Interviewer: The target is a PIN domain-containing protein from the TACK group, or possibly one domain of it: MVEVHLDTDVLIDLIERKPLNEIISLMERYDFKISAVVFFEFMVGVYRTGRTYLKPLILNYIEVLPITREIADKSAEIEAELMKRGEPIDARNLMIASTAIVREAMLWTNNLKHFQRLKSYGLKLFNSRV

The starting antibody Fv, numbered sequentially along each chain, is: VH: DVQLQESGPSLVKPSQTLSLTCSVTGDSIKTFKWSWIRKFPGNRLEYMGFVPYYEPNVYNPSLKSRISITRDTSKNQYYLDLNSVTTEDTATYYCANHRLTYWGQGTLVTVSA VL: DIVLTQSPATLSVTPGNSVSLSCRASQSVSFSLHWYQQKSHESPRLLIKYASILNSGIPSRFSGSGSGTDFTLSINSVETEDFGMYFCQQAYEENYTFGGGTKLEIK

This is the structural model for those sequences.
């Protein structure tokens, strides 16, 4: 099964704009993962709105990946190169991308502006019309 | 297809440790979470806990002082150890994936003197 | 622990008739409630996930409804192969719990 990492905007969009049965079906078709950064960003919204039922749903279907030393090191290497070019990137987005790069997986994002620059560092973008 | 199979002794003496193995094929135990469940005589099911890959194990609070779930990713196996068993631990033990969609066949373990 | 209370404990039905099985939770589990069938000497079989979603390969005569604390499994036109035990299970907490079961038997 194809491993696909979700950024925060995609995760929110899936959960908020699809019927539950379609969400479950999609989560059963792909090997979806999220970094701990995405989990943090998503759960801020969950706790702020009181929709805590979403936590067990996410945890039942999506593996949450830590920011390991290897991922942090890759992120730092890429950021240093981007800073030399005057093109720094937000640390959260970089860690999300680096998690996918280190795992040799694709990233599903609607925010191509920030992530397209990382393709030269090994980021692969998932293209699906779900 | 994911397949799970329990193995281990069918008879354990009181006060000993009950040890079971779950062999998994068709998926890697490095992915996601892997569970143990038991069914007592009288048809009561009890979730025992799971072993995740990156996070601390989660155990049923009633078993917390006696249970250990471990894994060996090189063999694609995970294990149940239940310490200090009594006759009340007599049950059919199942391994299963986290979503409980794939179950092993179950193994009856009798605790008797 | 979240306690799931199933009723009735035993339900006798003539094949061809329809039945409903109840599961009540001691606190809200939202829609995180699943239904399983277990026949003698077999492993549990997932029927309904998330209260109302039919699992792949399960006959359409099975359906589920409810949310929060009150849940129902319905079987339209019971067949002889449907007799056995039925359990509900909550996945709202990582410490899953099961109901005590309903035995479906021939009348």
């Amino acid at each position: 099964m194809v491993e696909v990492h979700l950024d925060t905007d995609v995760l929110i969009d899936l959960i908020e704009r699809k019927p539950l049965n379609e969400i479950i079906s999609l989560m059963e078709r792909y090997d979806f993962k999220i970094s701990a950064v995405v989990f943090f960003e998503f759960m801020v919204g969950v706790y702020r709105t009181g929709r805590t039922y979403l936590k067990p749903l996410i945890l039942n279907y999506i593996e949450v990946l830590p920011i390991t030393r290897e991922i942090a090191d890759k992120s730092a290497e890429i950021e240093a190169e981007l800073m030399k070019r005057g093109e720094p990137i937000d640390a959260r987005n970089l860690m999300i991308a680096s998690t996918a790069i280190v795992r040799e997986a694709m990233l599903w994002t609607n925010n191509l502006k920030h992530f397209q620059r990382l393709k030269s560092y090994g980021l692969k973008l998932f293209n699906s019309r779900v | 297809d994911v397949q799970l199979q329990e193995s281990g002794p069918s008879l354990v003496k009181p006060s000993q440790t009950l040890s079971l193995t779950c062999s998994v094929t068709g998926d890697s135990i490095k992915t996601f979470k892997w569970s143990w469940i038991r069914k007592f005589p009288g048809n009561r099911l009890e979730y025992m806990g799971f072993v995740p890959y990156y996070e601390p194990n989660v155990y049923n609070p009633s078993l917390k002082s006696r249970i250990s779930i471990t894994r060996d990713t090189s063999k694609n196996q995970y294990y149940l150890d239940l310490n200090s068993v009594t006759t009340e631990d007599t049950a059919t033990y199942y391994c299963a994936n986290h979503r409980l969609t794939y179950w092993g066949q179950g193994t009856l373990v009798t605790v008797s003197a | 622990d979240i306690v799931l209370t199933q009723s009735p404990a035993t339900l006798s039905v003539t094949p061809g008739n329809s039945v409903s099985l109840s599961c009540r939770a001691s606190q809200s589990v939202s829609f995180s409630l699943h239904w399983y069938q277990q026949k003698s000497h077999e492993s549990p079989r997932l029927l309904i996930k998330y209260a109302s979603i039919l699992n792949s390969g399960i006959p359409s005569r099975f359906s589920g409804s409810g949310s929060g604390t009150d849940f129902t499994l319905s079987i339209n036109s019971v067949e002889t192969e449907d007799f056995g035990m039925y359990f509900c299970q909550q996945a709202y907490e990582e410490n899953y719990t099961f109901g005590g079961g309903t035995k479906l038997e021939i009348k």

Designer: All structures and binding changes here come from a computational model, and none has been observed experimentally.

Interviewer: The first step is L:S32→Y in CDR-L1, where the serine has no lasting contact with the target. What happens?

Designer: It ranks level with the start and is dropped. The tyrosine lies against the target's L57 and Y61 (unprefixed residues are always the target's), while H:F32 loses I62. The added contacts bring no net predicted gain.

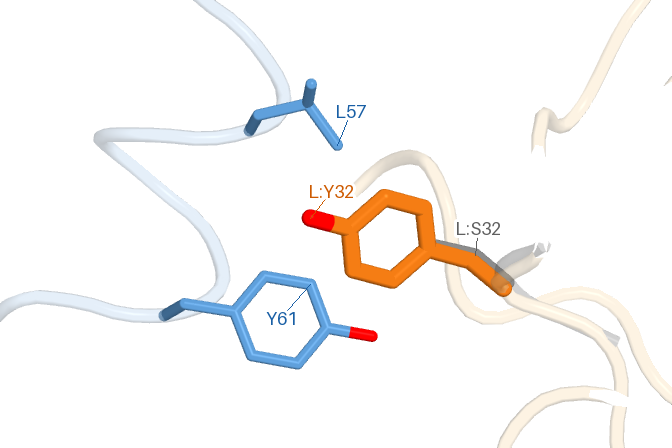
L:S32→Y near target L57 and Y61, with the old binder overlaid on the new pose, the old side chain gray, the new one orange and target residues blue. Here and below, any dashes link polar atoms that lie close in one sampled model; the text follows the consensus of the predictions, so the two can differ.

Interviewer: What about H:Y54→I + L:Y96→L? H:Y54, in CDR-H2, rests against L65 and P66 and hydrogen-bonds to R103. L:Y96, in CDR-L3, grazes N60.

Designer: That comes out far behind in the prediction, with no reliable placement of the antibody. Isoleucine has neither the ring nor the hydroxyl of H:Y54, a plausible cause, but the two changes cannot be separated.

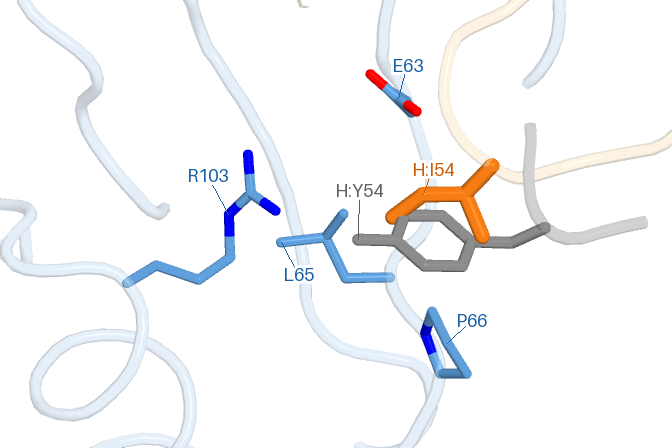
H:Y54→I with target E63, L65, P66 and R103.

Interviewer: Take H:Y54→S + L:Y50→H + L:I53→N. In CDR-L2, L:Y50 touches I24 and Y61, and L:I53 covers L20, N21 and I24.

Designer: It ranks far worse than the start. The serine bonds to E63 but gives up L65, P66 and R103. The histidine keeps both contacts and bonds to Y61, the asparagine only brushes N21, and H:F32 loses I62 and E63. The new hydrogen bonds probably cannot replace so much nonpolar contact.

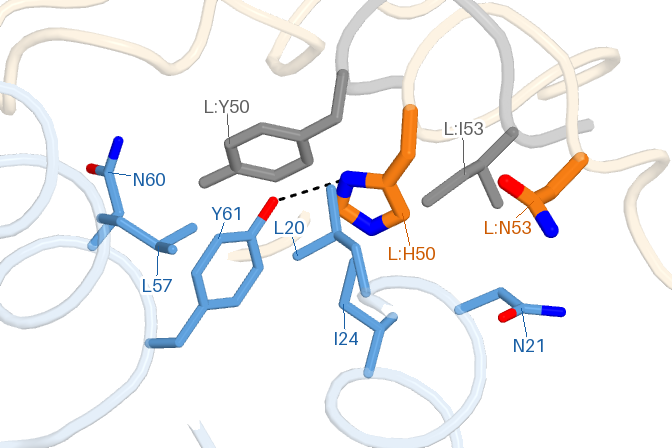
L:Y50→H + L:I53→N with target L20, N21, I24, L57, N60 and Y61.

Interviewer: And L:S30→Y + L:Y96→R? The CDR-L1 serine has no regular partner, and L:Y96 just reaches N60.

Designer: This pair is superior by the score and becomes the running best. L:Y30 meets the target's Y53, and L:R96 hydrogen-bonds to N60, although L:I53 loses I24. An aromatic contact and a long hydrogen-bond donor could each help at these underused positions.

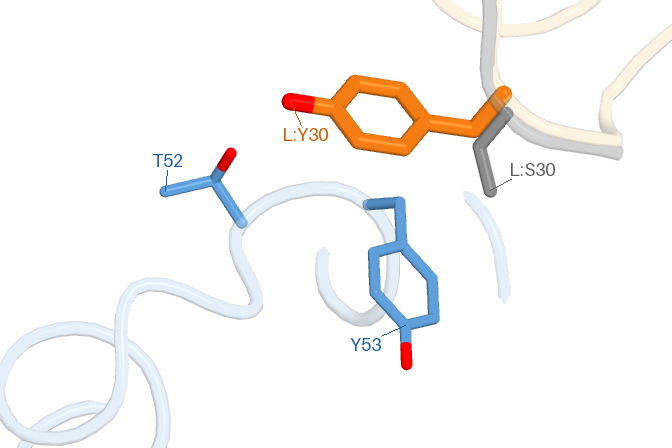
L:S30→Y with target T52 and Y53.

Interviewer: Next is L:E93→S + L:R96→L in CDR-L3. The glutamate has no persistent contact, and the arginine bonds to N60.

Designer: That ranks worse than the running best. Leucine loses touch with the target. The backbones of L:A91, L:Y92 and L:S93 bond to N60, but three heavy-chain contacts lapse. Losing the arginine's bond may matter, though the serine could contribute too.

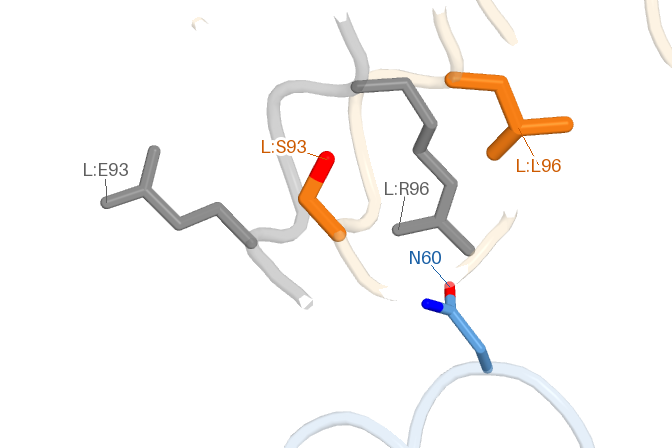
L:E93→S + L:R96→L with target N60.

Interviewer: How does H:F32→H + H:Y53→P + H:V58→Y fare? H:F32, in CDR-H1, lies across N60, Y61, I62 and E63. In CDR-H2, H:Y53 skims E63 and H:V58 has no stable contact.

Designer: It is far inferior by the score. The histidine leaves that stretch and only grazes D31 and K33. The proline touches E63, and H:Y58 finds no partner. I suspect the smaller, more polar histidine cannot fill phenylalanine's place, but this step does not isolate it.

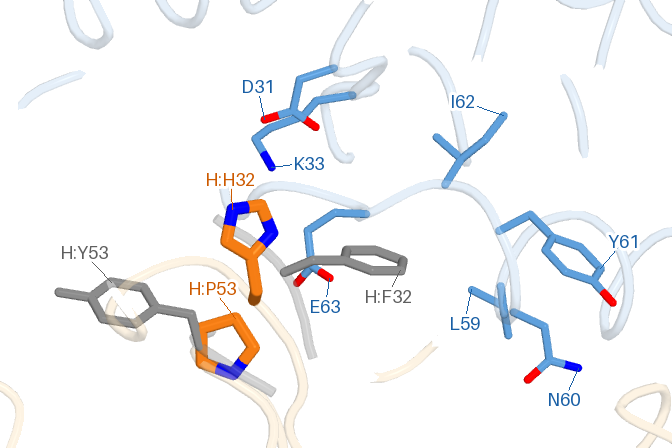
H:F32→H + H:Y53→P with target D31, K33, L59, N60, Y61, I62 and E63.

Interviewer: L:S32→Y returns, now alongside L:Y30 and L:R96. The serine still lacks a steady contact.

Designer: This time it comes out ahead in the prediction and joins the running best. The tyrosine sits against P56 and L57 and hydrogen-bonds to the backbone of the target's Y53 and L57. Those bonds were absent in the first step, so the intervening changes may let it settle differently. A change's value can depend on its neighbours.

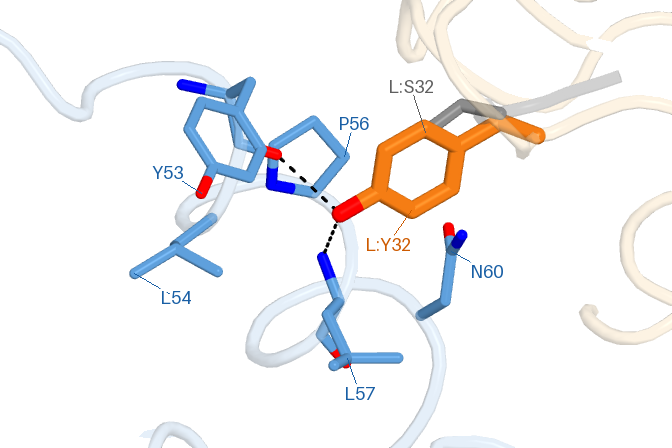
L:S32→Y with target Y53, L54, P56, L57 and N60.

Interviewer: Consider H:F32→H + H:Y53→S + L:Y30→S. H:F32 spans N60 to E63, H:Y53 bonds to E63 through its backbone, and L:Y30 touches the target's Y53.

Designer: The prediction puts it far behind. H:S53 adds a bond to E63, but the histidine strays to D31, L:S30 loses contact, and H:R99 loses its bond to Y61. Giving up two aromatic contacts probably outweighs the polar gains.

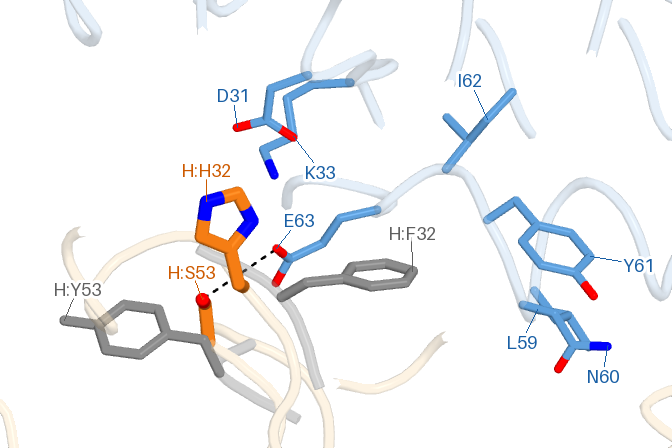
H:F32→H + H:Y53→S with target D31, K33, L59, N60, Y61, I62 and E63.

Interviewer: What of H:F32→Y + H:K33→M? Beside the phenylalanine, H:K33 hydrogen-bonds to the backbone of L59.

Designer: That ranks far worse. The tyrosine abandons N60 to E63 for M1, and methionine, unable to donate the bond, only brushes L59 and N60. Either could be responsible. Both replacements tried at H:F32 are more polar and both leave the site, suggesting that it prefers a nonpolar ring.

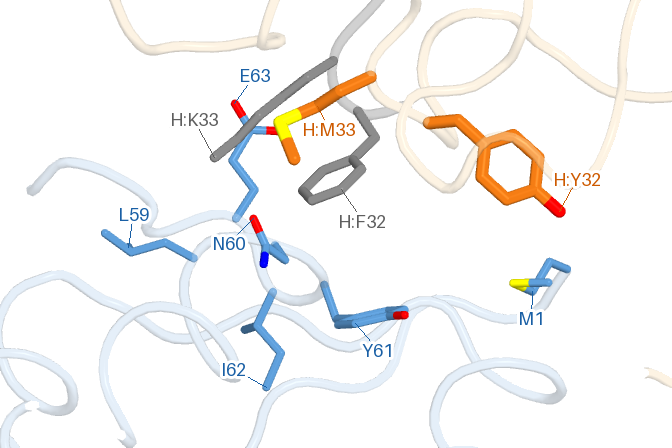
H:F32→Y + H:K33→M with target M1, L59, N60, Y61, I62 and E63.

Interviewer: And L:I53→K alone, where isoleucine covers L20, N21 and I24?

Designer: By the score, it is inferior to the running best. Lysine keeps N21 and I24 but loses L20. This largely hydrophobic helical patch seems to prefer a branched nonpolar side chain, which also fits the earlier result with asparagine.

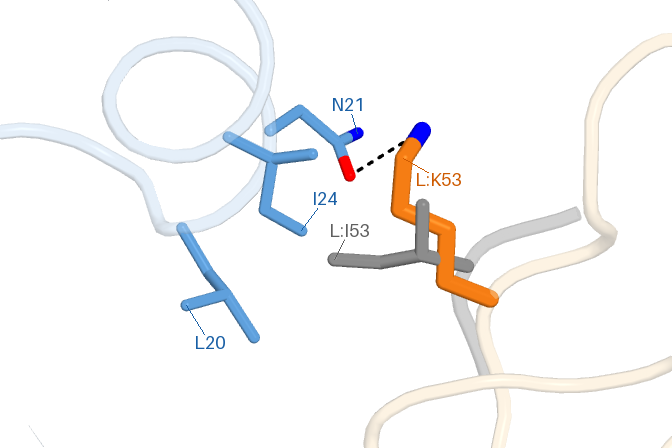
L:I53→K with target L20, N21 and I24.

Interviewer: How about L:Y30→N, replacing the ring that meets the target's Y53?

Designer: It comes out behind in the prediction. Asparagine still touches that residue, and L:I53 loses I24. A small amide probably offers the target's ring less surface than tyrosine does, so merely keeping a contact is not enough.

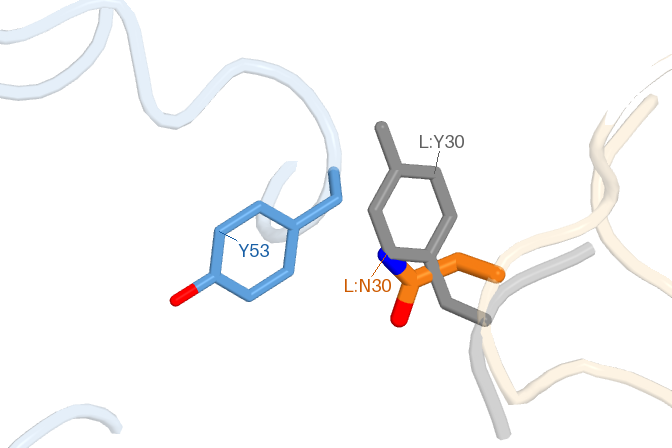
L:Y30→N with target Y53.

Interviewer: In CDR-H3 we have H:H98→R + H:R99→L. The histidine touches N60, and the arginine lies against Y61 and bonds to its backbone.

Designer: The score is essentially unchanged, so the running best stands. H:R98 bonds to the backbone of L59, and H:L99 touches E28 and Y61. One backbone bond replaces another, perhaps an even trade.

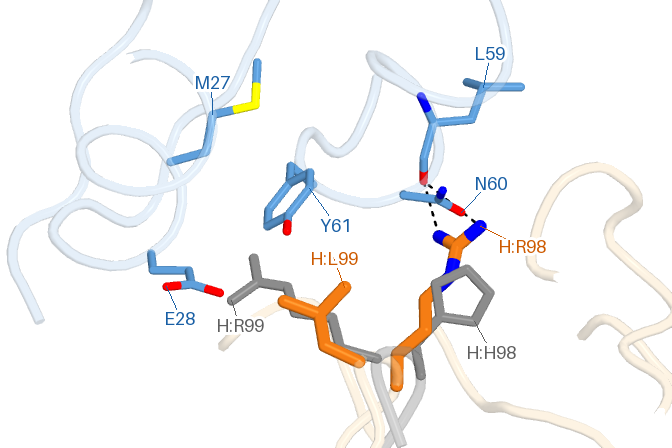
H:H98→R + H:R99→L with target M27, E28, L59, N60 and Y61.

Interviewer: What does H:Y53→P do alone? The tyrosine's backbone bonds to E63.

Designer: It ranks about the same and is not kept. Proline loses the bond but rests against E63. That tolerance suggests proline was not the main problem in the sixth step, although the background differs.

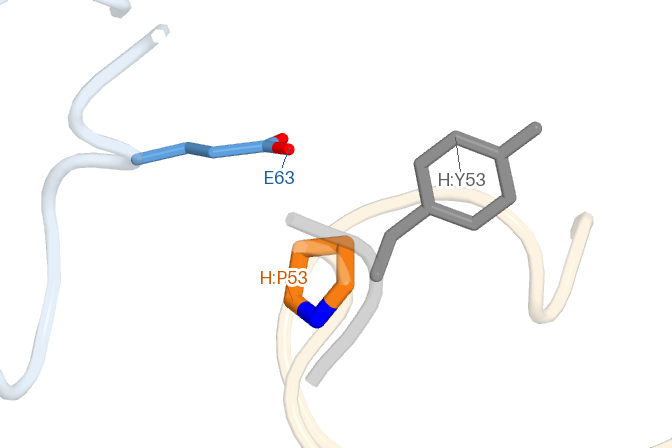
H:Y53→P with target E63.

Interviewer: Then H:R99→Q + L:Y50→L + L:A91→S. H:R99 touches Y61 and bonds to its backbone. L:Y50 contacts I24 and Y61 and bonds to N60 and Y61. L:A91, in CDR-L3, bonds to N60 through its backbone.

Designer: The trio ranks better and is kept. Glutamine stays against Y61 and bonds to the backbone of N60. Leucine gives up the hydrogen bonds but covers L20, I24 and Y61, while L:I53 loses I24. Serine adds a side-chain bond to N60. Matching polar groups to N60 and a nonpolar one to the hydrophobic patch may explain the gain, but no single change can take the credit.

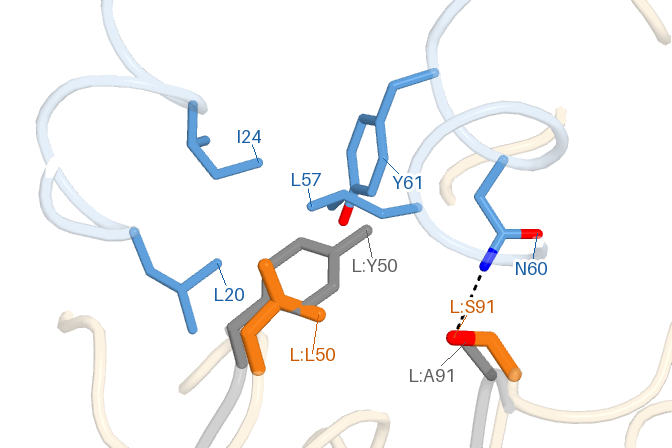
L:Y50→L + L:A91→S with target L20, I24, L57, N60 and Y61.

Interviewer: Which design is best overall?

Designer: That one, carrying H:R99→Q + L:S30→Y + L:S32→Y + L:Y50→L + L:A91→S + L:Y96→R. It comes out far ahead of the start in the prediction, with a confidently modelled interface. Its sequence is: VH: DVQLQESGPSLVKPSQTLSLTCSVTGDSIKTFKWSWIRKFPGNRLEYMGFVPYYEPNVYNPSLKSRISITRDTSKNQYYLDLNSVTTEDTATYYCANHQLTYWGQGTLVTVSA VL: DIVLTQSPATLSVTPGNSVSLSCRASQSVYFYLHWYQQKSHESPRLLIKLASILNSGIPSRFSGSGSGTDFTLSINSVETEDFGMYFCQQSYEENRTFGGGTKLEIK

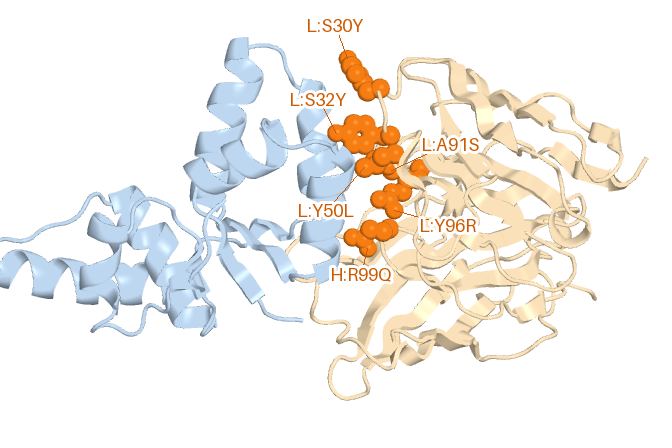
The whole final complex, with the target pale blue, the binder pale orange and side chains that differ from the start as orange spheres.

Interviewer: So what does this target want from a binder?

Designer: The predictions favor phenylalanine at H:F32 across N60 to E63, and tyrosine at H:Y54 against L65, P66 and R103, although both were only changed in combinations. They favor tyrosines at L:Y30 and L:Y32 along the target's helix from Y53 to L57, and nonpolar side chains at L:L50 and L:I53 around L20 and I24. N60 takes hydrogen bonds from H:Q99, L:S91 and L:R96, and H:K33 bonds to the backbone of L59. L:K49 forms a salt bridge with E28, whose value is untested.

They disfavor shrinking the contacting rings at H:F32, H:Y54 and L:Y30, putting charged or polar side chains at L:I53, and trading broad nonpolar contact for an extra hydrogen bond.